# Tuning an antibody interface with a pyruvate dehydrogenase subunit

The starting design is an antibody Fv, modelled against several strands and adjoining loops of its target, a portion of the dihydrolipoyllysine-residue acetyltransferase component of a bacterial pyruvate dehydrogenase complex. Every structure and binding effect here is computed, not measured.

Target sequence: MMVTVKLPKLGELAEMAVLLEWRCAPGDVVVEGQALAEMETDKVTTDLPSPVAGKVVELLAGIDDEMTVGDPLLRIDTA

Starting design: VH: QVQLKQSGPGLVQPSQSLSITCTVSGFSLTKFQIHWVRQSPGKGLEWLGVIWKKGSKEYNTPFTSRLSINKDNSKSQVFFKMNSLQSNDTAIYYCARNDDDDYDIMLYWGQGTLVTVSA VL: DILLTQSPVILSVSPGERVSFSCRASQSVSNYLHWYQQRTNGSPRLLIKYASTLVDGIPSRFSGSGSGTDFTLSINSVESEDIADYYCQQVLSEVLTFGAGTKLELK

Structure prediction before any mutation:
Amino acid sequence: MMVTVKLPKLGELAEMAVLLEWRCAPGDVVVEGQALAEMETDKVTTDLPSPVAGKVVELLAGIDDEMTVGDPLLRIDTA
Amino acid sequence: QVQLKQSGPGLVQPSQSLSITCTVSGFSLTKFQIHWVRQSPGKGLEWLGVIWKKGSKEYNTPFTSRLSINKDNSKSQVFFKMNSLQSNDTAIYYCARNDDDDYDIMLYWGQGTLVTVSA
Amino acid sequence: DILLTQSPVILSVSPGERVSFSCRASQSVSNYLHWYQQRTNGSPRLLIKYASTLVDGIPSRFSGSGSGTDFTLSINSVESEDIADYYCQQVLSEVLTFGAGTKLELK
């Protein structure tokens, strides 16, 4: 099944985040909970965890993109 | 205070197009996404698609060739258009909004628009 | 698409009884499963988000449990206002899907 990973709420008051670095690439096999990207909010830097195990298909955001909750980040195929 | 109001019921001839306007109040379309769901006796609740706060769209696979969702943020309106209707497209059509914290829930719903496609 | 199978199709209970609704997913959806209530002539109403989190304003007699493929909605003491159809929804896949519903009725 195809899963679009979207920016979750990274902190109680965090309304936006900046994508600092990808920790995966298209073709990589990832596990649930694996750090996929490094995100920066106005308060902290934190990792984006994968919601599923699968193969990374496509990255949808670029380094330094400003993002808000629900913005698409990448696609994972769980098949 | 959050409200989603849909244009009224419709009778549509086979092969014609359906247009529904979802007019929102109490929030900005620049900060929330709007989902579209229909409910029919044959298929129950069926997710049709979403327009994201930044304007990109995702459609359920069977509808990609005939569904178009657009919006006008300044008028607080979301426009649902579906082409080539057949009798099995008879359903109640809903628009729905997510929550502040949870982008993947449907917390606030429109009243529904009954669409009947004549045989 | 992820198939959600709800059982039973109809639950008939007396007021005050405990009732449970089953939803089974064709593949794991982790905790990305929501529950809705729909009364006659009403729009769907979100009850439970992420399998077990009660939505603000929903009575505490509603609860949810499960993860992966097997999920349960429970009402610990049914009231007459709970007469409705109940639907599960998964939101993990790009294509969102609903179960076919369970109708709750009074004996």
């Amino acid at each position: 099944m195809m899963v679009t990973v979207k920016l979750p709420k990274l902190g109680e008051l965090a309304e936006m985040a900046v994508l600092l670095e990808w920790r995966c690439a298209p073709g990589d096999v990832v596990v649930e909970g694996q750090a996929l990207a490094e995100m920066e909010t106005d308060k902290v830097t934190t990792d984006l965890p994968s919601p599923v195990a699968g193969k990374v298909v496509e990255l949808l955001a670029g380094i330094d993109d400003e993002m808000t909750v629900g913005d698409p980040l990448l696609r994972i195929d769980t098949a | 205070q959050v409200q989603l109001k849909q244009s009224g019921p419709g009778l549509v001839q086979p092969s014609q197009s359906l247009s529904i306007t979802c007019t929102v109040s109490g929030f900005s379309l620049t900060k929330f996404q709007i989902h579209w769901v229909r409910q029919s006796p044959g298929k129950g609740l069926e997710w049709l698609g979403v327009i994201w706060k930044k304007g990109s769209k995702e459609y359920n696979t069977p509808f990609t060739s005939r569904l178009s969702i657009n919006k006008d943020n300044s008028k607080s309106q979301v426009f649902f258009k579906m082409n080539s209707l057949q009798s099995n497209d008879t359903a109640i059509y809903y628009c729905a909004r997510n929550d502040d914290d949870d982008y993947d829930i449907m917390l606030y719903w429109g009243q529904g628009t009954l669409v009947t496609v004549s045989a | 698409d992820i198939l959600l199978t709800q059982s039973p199709v109809i639950l008939s209970v007396s007021p005050g009884e405990r009732v449970s609704f089953s939803c089974r997913a064709s593949q794991s959806v982790s905790n990305y499963l929501h529950w809705y209530q729909q009364r006659t002539n009403g729009s769907p109403r979100l009850l439970i988000k992420y399998a077990s989190t009660l939505v603000d304003g929903i009575p505490s007699r509603f609860s949810g449990s499960g993860s992966g493929t097997d999920f349960t909605l429970s009402i610990n003491s049914v009231e007459s206002e709970d007469i409705a159809d109940y639907y599960c929804q998964q939101v993990l896949s790009e294509v969102l899907t609903f179960g076919a519903g369970t109708k709750l009725e009074l004996k």

Binder residues carry H: for the heavy chain or L: for the light chain, and target residues have no prefix. Numbering is sequential along each chain and follows no antibody scheme.

In CDR-H2, H:W52 rests against K6, H:K53 hydrogen-bonds to T68 and the V69 backbone, and H:K54 forms a salt bridge with D71. In CDR-H3, H:D101 pairs with K9, while H:Y103 lies against K6 and G70.

The light chain holds the target's N-terminal end. L:I2 and L:S93 touch M1, L:L92 nestles among M1, V3 and V52, and L:Y32 meets P51. L:E94 runs along M2, V3 and T4, making a backbone-to-backbone hydrogen bond with M2, a hydrogen bond to T4 and a salt bridge with R75.

Each variant is made from the best design so far, called the parent, and compared with it.

## 1. L:S28->G

L:S28, in CDR-L1, only grazes M1. Replacing it with glycine yields a binder predicted to grip the target about as firmly as the parent. Glycine keeps the same faint contact, which suggests that the serine side chain adds little. The parent is unchanged.

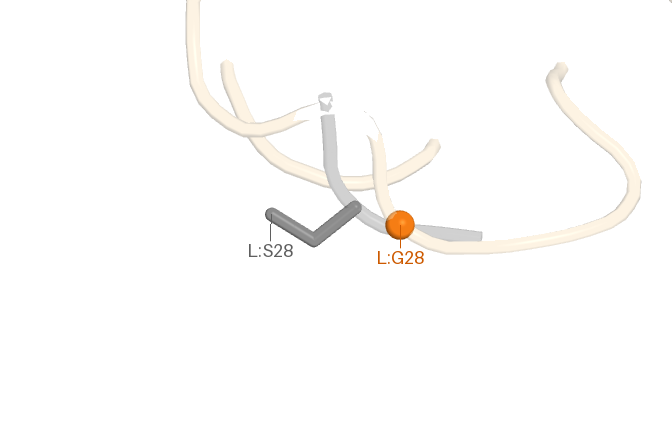
L:S28->G, with no target residue near enough to draw; close-ups show the old side chain in gray, the new in orange and target residues in blue. In every panel, a dashed line is a polar contact in that particular model; a bond that most other predictions lack is treated as absent in the text.

## 2. H:D101->E and L:Q27->F

H:D101 lies against K9 in a salt bridge, while L:Q27, in CDR-L1, brushes M1 and T78. With the acid lengthened and the glutamine made aromatic, the predicted association deteriorates sharply. The variant cannot be reliably placed on the target, so its contacts are unknown and neither edit can be singled out. Both are dropped.

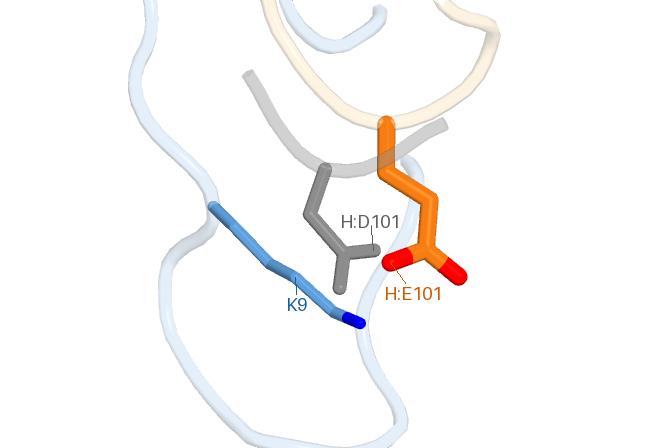
H:D101->E beside target K9.

## 3. L:L92->S

This edit puts serine in place of the CDR-L3 leucine that contacts M1, V3 and V52. Its predicted effect on binding is strongly negative, and no dependable bound arrangement emerges. Those target side chains form a hydrophobic patch, which a small, polar serine probably covers poorly. Leucine stays.

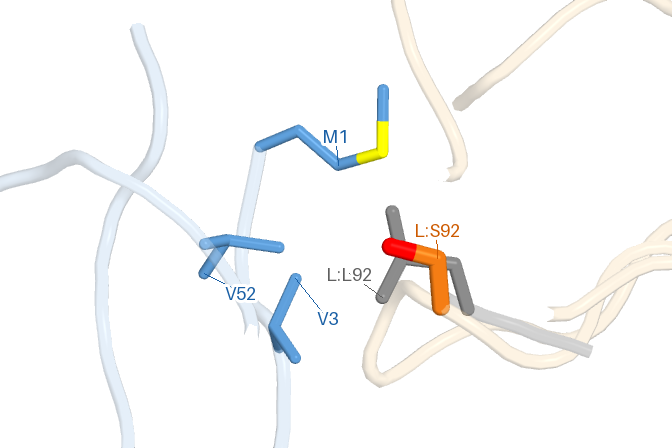
L:L92->S with target M1, V3 and V52.

## 4. L:Y32->F and L:L92->Y

L:Y32, which meets P51 from CDR-L1, loses its hydroxyl, and L:L92, on the hydrophobic patch, becomes aromatic. The pair yields a binder expected to grip far less firmly than the parent. Its position on the target is uncertain. Tyrosine may be too bulky for the leucine's place, but this variant cannot separate the edits, and neither is kept.

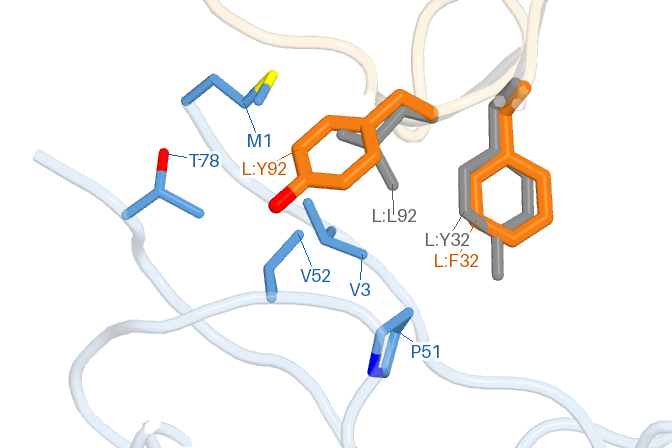
L:L92->Y and L:Y32->F laid onto the parent's pose, with target M1, V3, P51, V52 and T78.

## 5. H:D101->E and H:Y103->L

Both edits fall in CDR-H3, where H:D101 pairs with K9 and H:Y103 covers K6 and G70. With these edits, the modelled association becomes much worse, leaving no trustworthy picture of the complex. Leucine lacks the flat face that tyrosine lays against the target, but the longer acid could also be responsible. The starting design remains the parent.

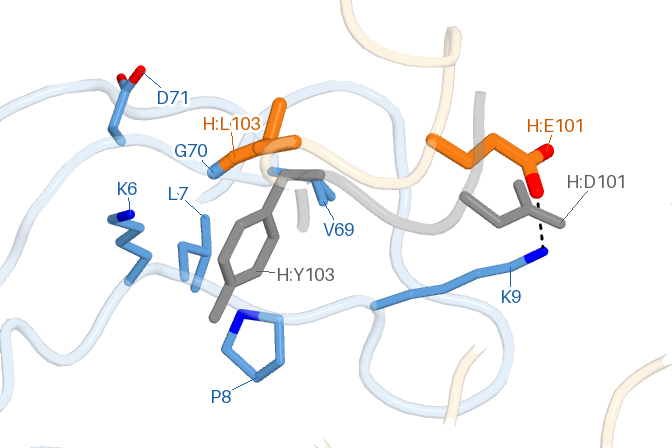
H:Y103->L and H:D101->E near target K6 to K9 and V69 to D71.

## 6. H:W52->Y and H:D102->E

H:W52 rests against K6, whereas H:D102, in CDR-H3, has no lasting contact with the target. The combined effect of these edits on predicted binding is positive, and this variant becomes the parent.

H:Y52 keeps K6 and also reaches P72, while H:E102 remains unengaged. Elsewhere, H:K54 gains a hydrogen bond to the E66 backbone, H:E58 gains one to T4, and H:D104 meets K6. L:Y32 eases off P51, and L:L92 and L:E94 lose V3. The smaller ring may let the heavy chain settle closer, though an indirect contribution from H:E102 cannot be excluded.

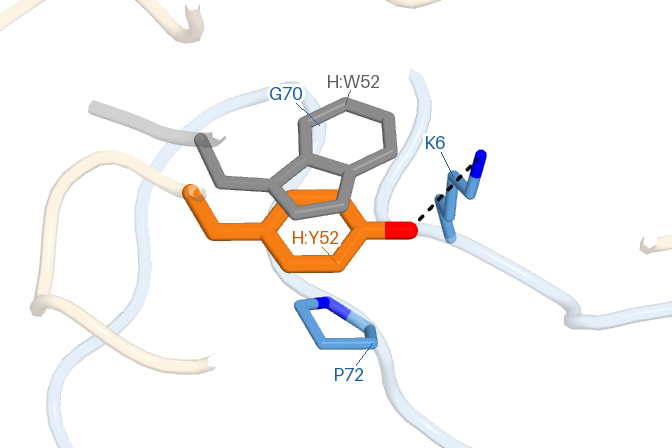
H:W52->Y with target K6, G70 and P72.

## 7. H:F32->Y

H:F32, in CDR-H1, makes no persistent contact with the target. Adding a hydroxyl yields a binder predicted to hold on about as firmly as the parent. Tyrosine finds no regular partner either, so the hydroxyl apparently offers nothing here. The edit is not carried forward.

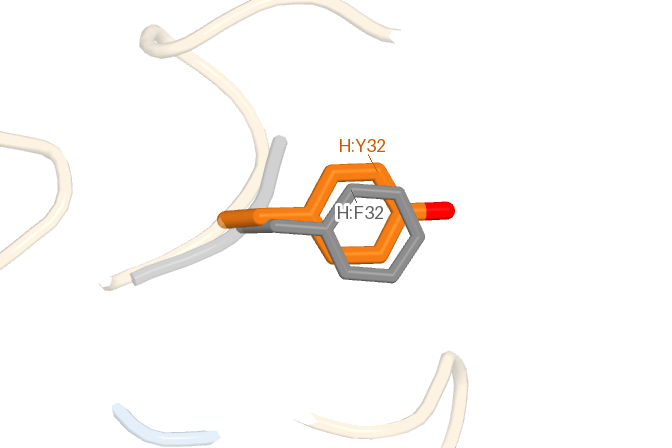
H:F32->Y, with no target residue close enough to show.

## 8. H:Y103->R

Arginine replaces the ring that lies against K6 and G70. With this edit, the computed association deteriorates severely, and the binder's placement becomes unreliable. The likely trouble is that a flat surface gives way to a flexible, positive side chain next to K6, which is itself positive. Tyrosine is retained.

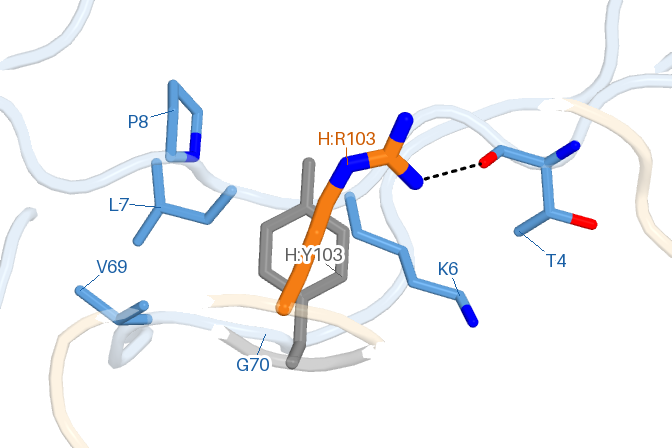
H:Y103->R among target T4, K6, L7, P8, V69 and G70.

## 9. L:L92->Y

L:L92, which contacts M1 in the current parent, now becomes tyrosine with no accompanying edit. The effect on predicted binding is strongly negative, and the complex is too uncertain for contacts to be read. Since serine also fares badly, the site seems to select for leucine's moderate size and nonpolar, branched shape. The parent stands.

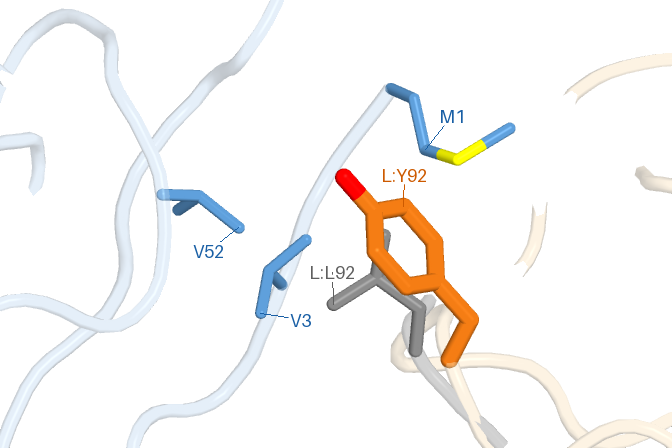
L:L92->Y beside target M1, V3 and V52.

## 10. L:Y32->G

L:Y32 now only skims P51. Removing its side chain yields a binder predicted to grip much less firmly than the parent. Glycine has no stable target contact, although H:Q33 gains a hydrogen bond to the G70 backbone and H:Y103 reaches V69. These contacts do not explain the loss. Perhaps a substantial side chain here braces the light-chain loops, while glycine loosens them. The edit is dropped.

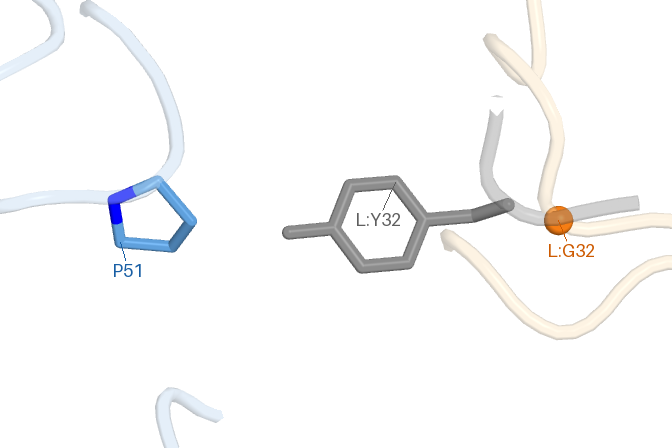
L:Y32->G near target P51.

## 11. L:L92->N

The leucine against M1 is exchanged for asparagine, which is similarly branched but polar. With this edit, the predicted association falls off steeply, and no well-defined complex results. Roughly matching leucine's outline appears insufficient, probably because an amide gives up water without finding hydrogen-bond partners among hydrophobic side chains. Leucine again stays.

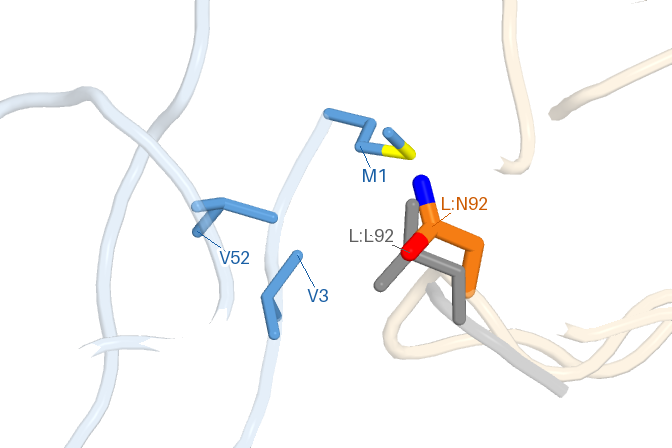
L:L92->N superimposed on the parent's pose, with target M1, V3 and V52.

## 12. H:E58->L

H:E58, in CDR-H2, hydrogen-bonds to T4 on a target strand. The predicted effect of changing it to leucine is positive, and the edit joins the parent.

H:L58 only brushes T4, but H:Y103 gains contact with V69 and L:L92 recovers V3. A hydrogen bond does not always repay the cost of partly burying a charge. Removing the glutamate may relieve that cost and let other residues seat better.

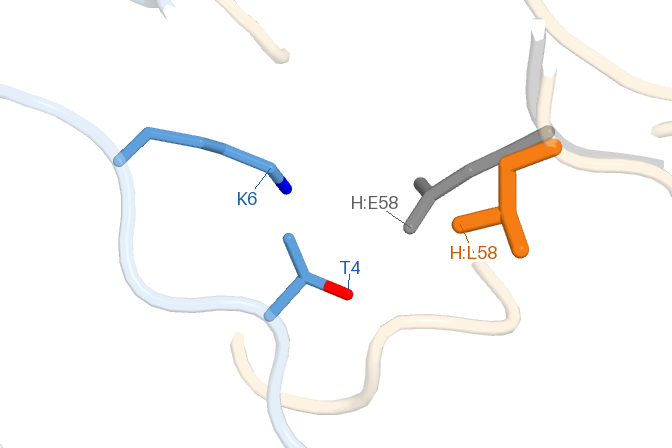
H:E58->L with target T4 and K6.

## 13. H:Y103->K

H:Y103 now spans K6, V69 and G70. Changing it to lysine yields a binder expected to grip far less firmly than the parent. Lysine still touches K6 and G70 but loses V69. As with arginine, the missing ring and a positive charge beside K6 are plausible causes: touching a residue is not the same as complementing it. The parent keeps tyrosine.

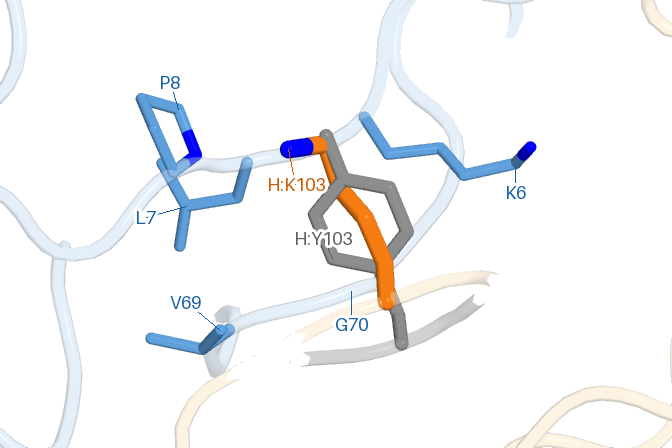
H:Y103->K among target K6, L7, P8, V69 and G70.

## 14. H:K53->R

In the current parent, H:K53 hydrogen-bonds to T68 and to the backbones of T68 and V69, and forms a salt bridge with D71. With arginine here, the modelled association improves, and the variant becomes the parent.

H:R53 keeps the T68 hydrogen bond and the salt bridge, and now presses against both T68 and D71. The backbone hydrogen bonds disappear, as does the contact between H:Y103 and V69. The broad guanidinium group probably compensates by fitting this loop more closely while preserving the charge pairing.

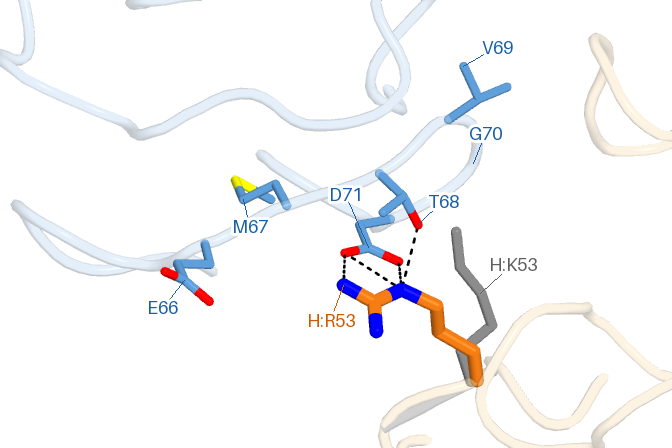
H:K53->R along target E66 to D71.

## 15. H:D101->W

Tryptophan replaces the aspartate that lies against K9 and pairs with its charge. The effect on predicted binding is about neutral. H:W101 forfeits the salt bridge but rests against K9 and extends to E15, so the added surface may offset the lost attraction. The parent keeps aspartate.

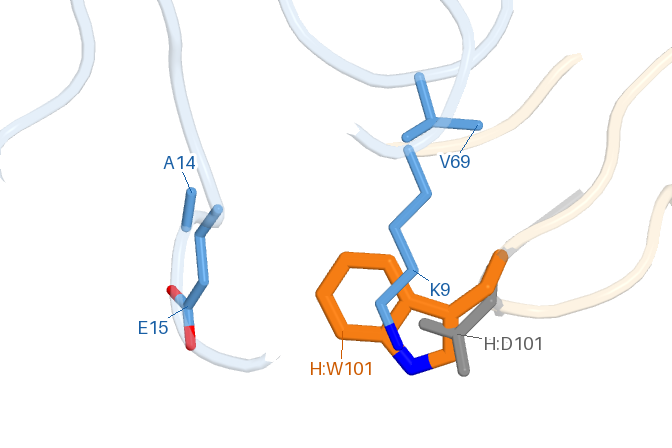
H:D101->W with target K9, A14, E15 and V69.

## 16. H:D104->H

H:D104, in CDR-H3, by now forms a salt bridge with K6. Histidine here yields a binder predicted to grip far more weakly than the parent. H:H104 makes no sustained target contact, and H:D101 also loses its close fit against K9. A mostly uncharged histidine is a poor substitute for the acid, and losing this anchor probably unsettles the loop. The edit is discarded.

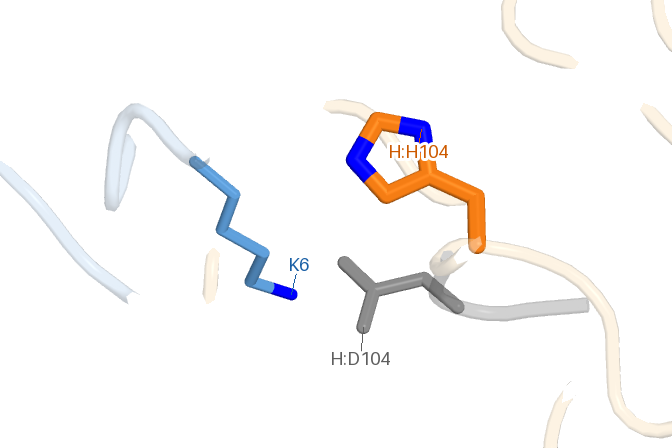
H:D104->H beside target K6.

## 17. L:Y32->M

Methionine takes the place of the tyrosine that lightly touches P51. With this edit, the computed association seems to hold. Like glycine, methionine has no lasting target contact, yet it avoids glycine's penalty. This suggests that the position needs bulk within the binder more than an aromatic ring against P51. The parent is unchanged.

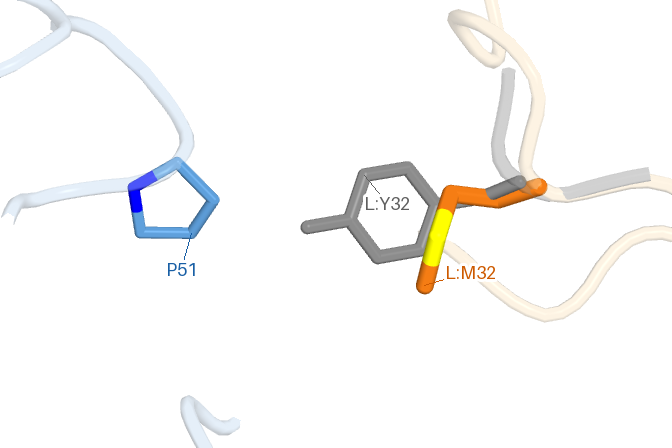
L:Y32->M near target P51.

## The best design

The best design is variant 14, which carries H:W52->Y, H:D102->E, H:E58->L and H:K53->R with the original light chain. It is predicted to bind far better than the starting design, and its interface is modelled with confidence.

Final design: VH: QVQLKQSGPGLVQPSQSLSITCTVSGFSLTKFQIHWVRQSPGKGLEWLGVIYRKGSKLYNTPFTSRLSINKDNSKSQVFFKMNSLQSNDTAIYYCARNDDDEYDIMLYWGQGTLVTVSA VL: DILLTQSPVILSVSPGERVSFSCRASQSVSNYLHWYQQRTNGSPRLLIKYASTLVDGIPSRFSGSGSGTDFTLSINSVESEDIADYYCQQVLSEVLTFGAGTKLELK

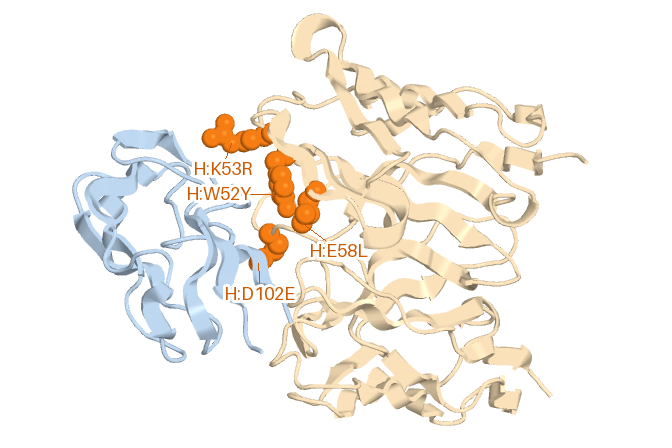
The whole final complex, with the target pale blue, the binder pale orange and the side chains that differ from the start as orange spheres.

## What this target wants

The predictions favor surrounding K6 with aromatic rings and an acid. H:Y52 spans K6 and P72, H:Y103 covers K6, L7 and G70, and H:D104 supplies the countercharge. They argue against a positive side chain at H:103 or giving up the acid at H:104.

At T68 and D71 they favor arginine at H:53, supported by hydrogen bonds from H:K54 and H:Q33 to the backbones of E66 and G70, respectively. Near T4, leucine is preferred to glutamate at H:58. K9 accepts either aspartate or tryptophan at H:101.

On the light chain, they favor leucine at L:92 against M1, V3 and V52, where small, polar or bulky aromatic replacements are best avoided. L:I2 and L:S93 also contact M1, and L:E94 links M2, T4 and R75, though no variant tests these positions. Finally, they favor a sizeable side chain such as tyrosine or methionine over glycine at L:32, even though that position hardly reaches the target.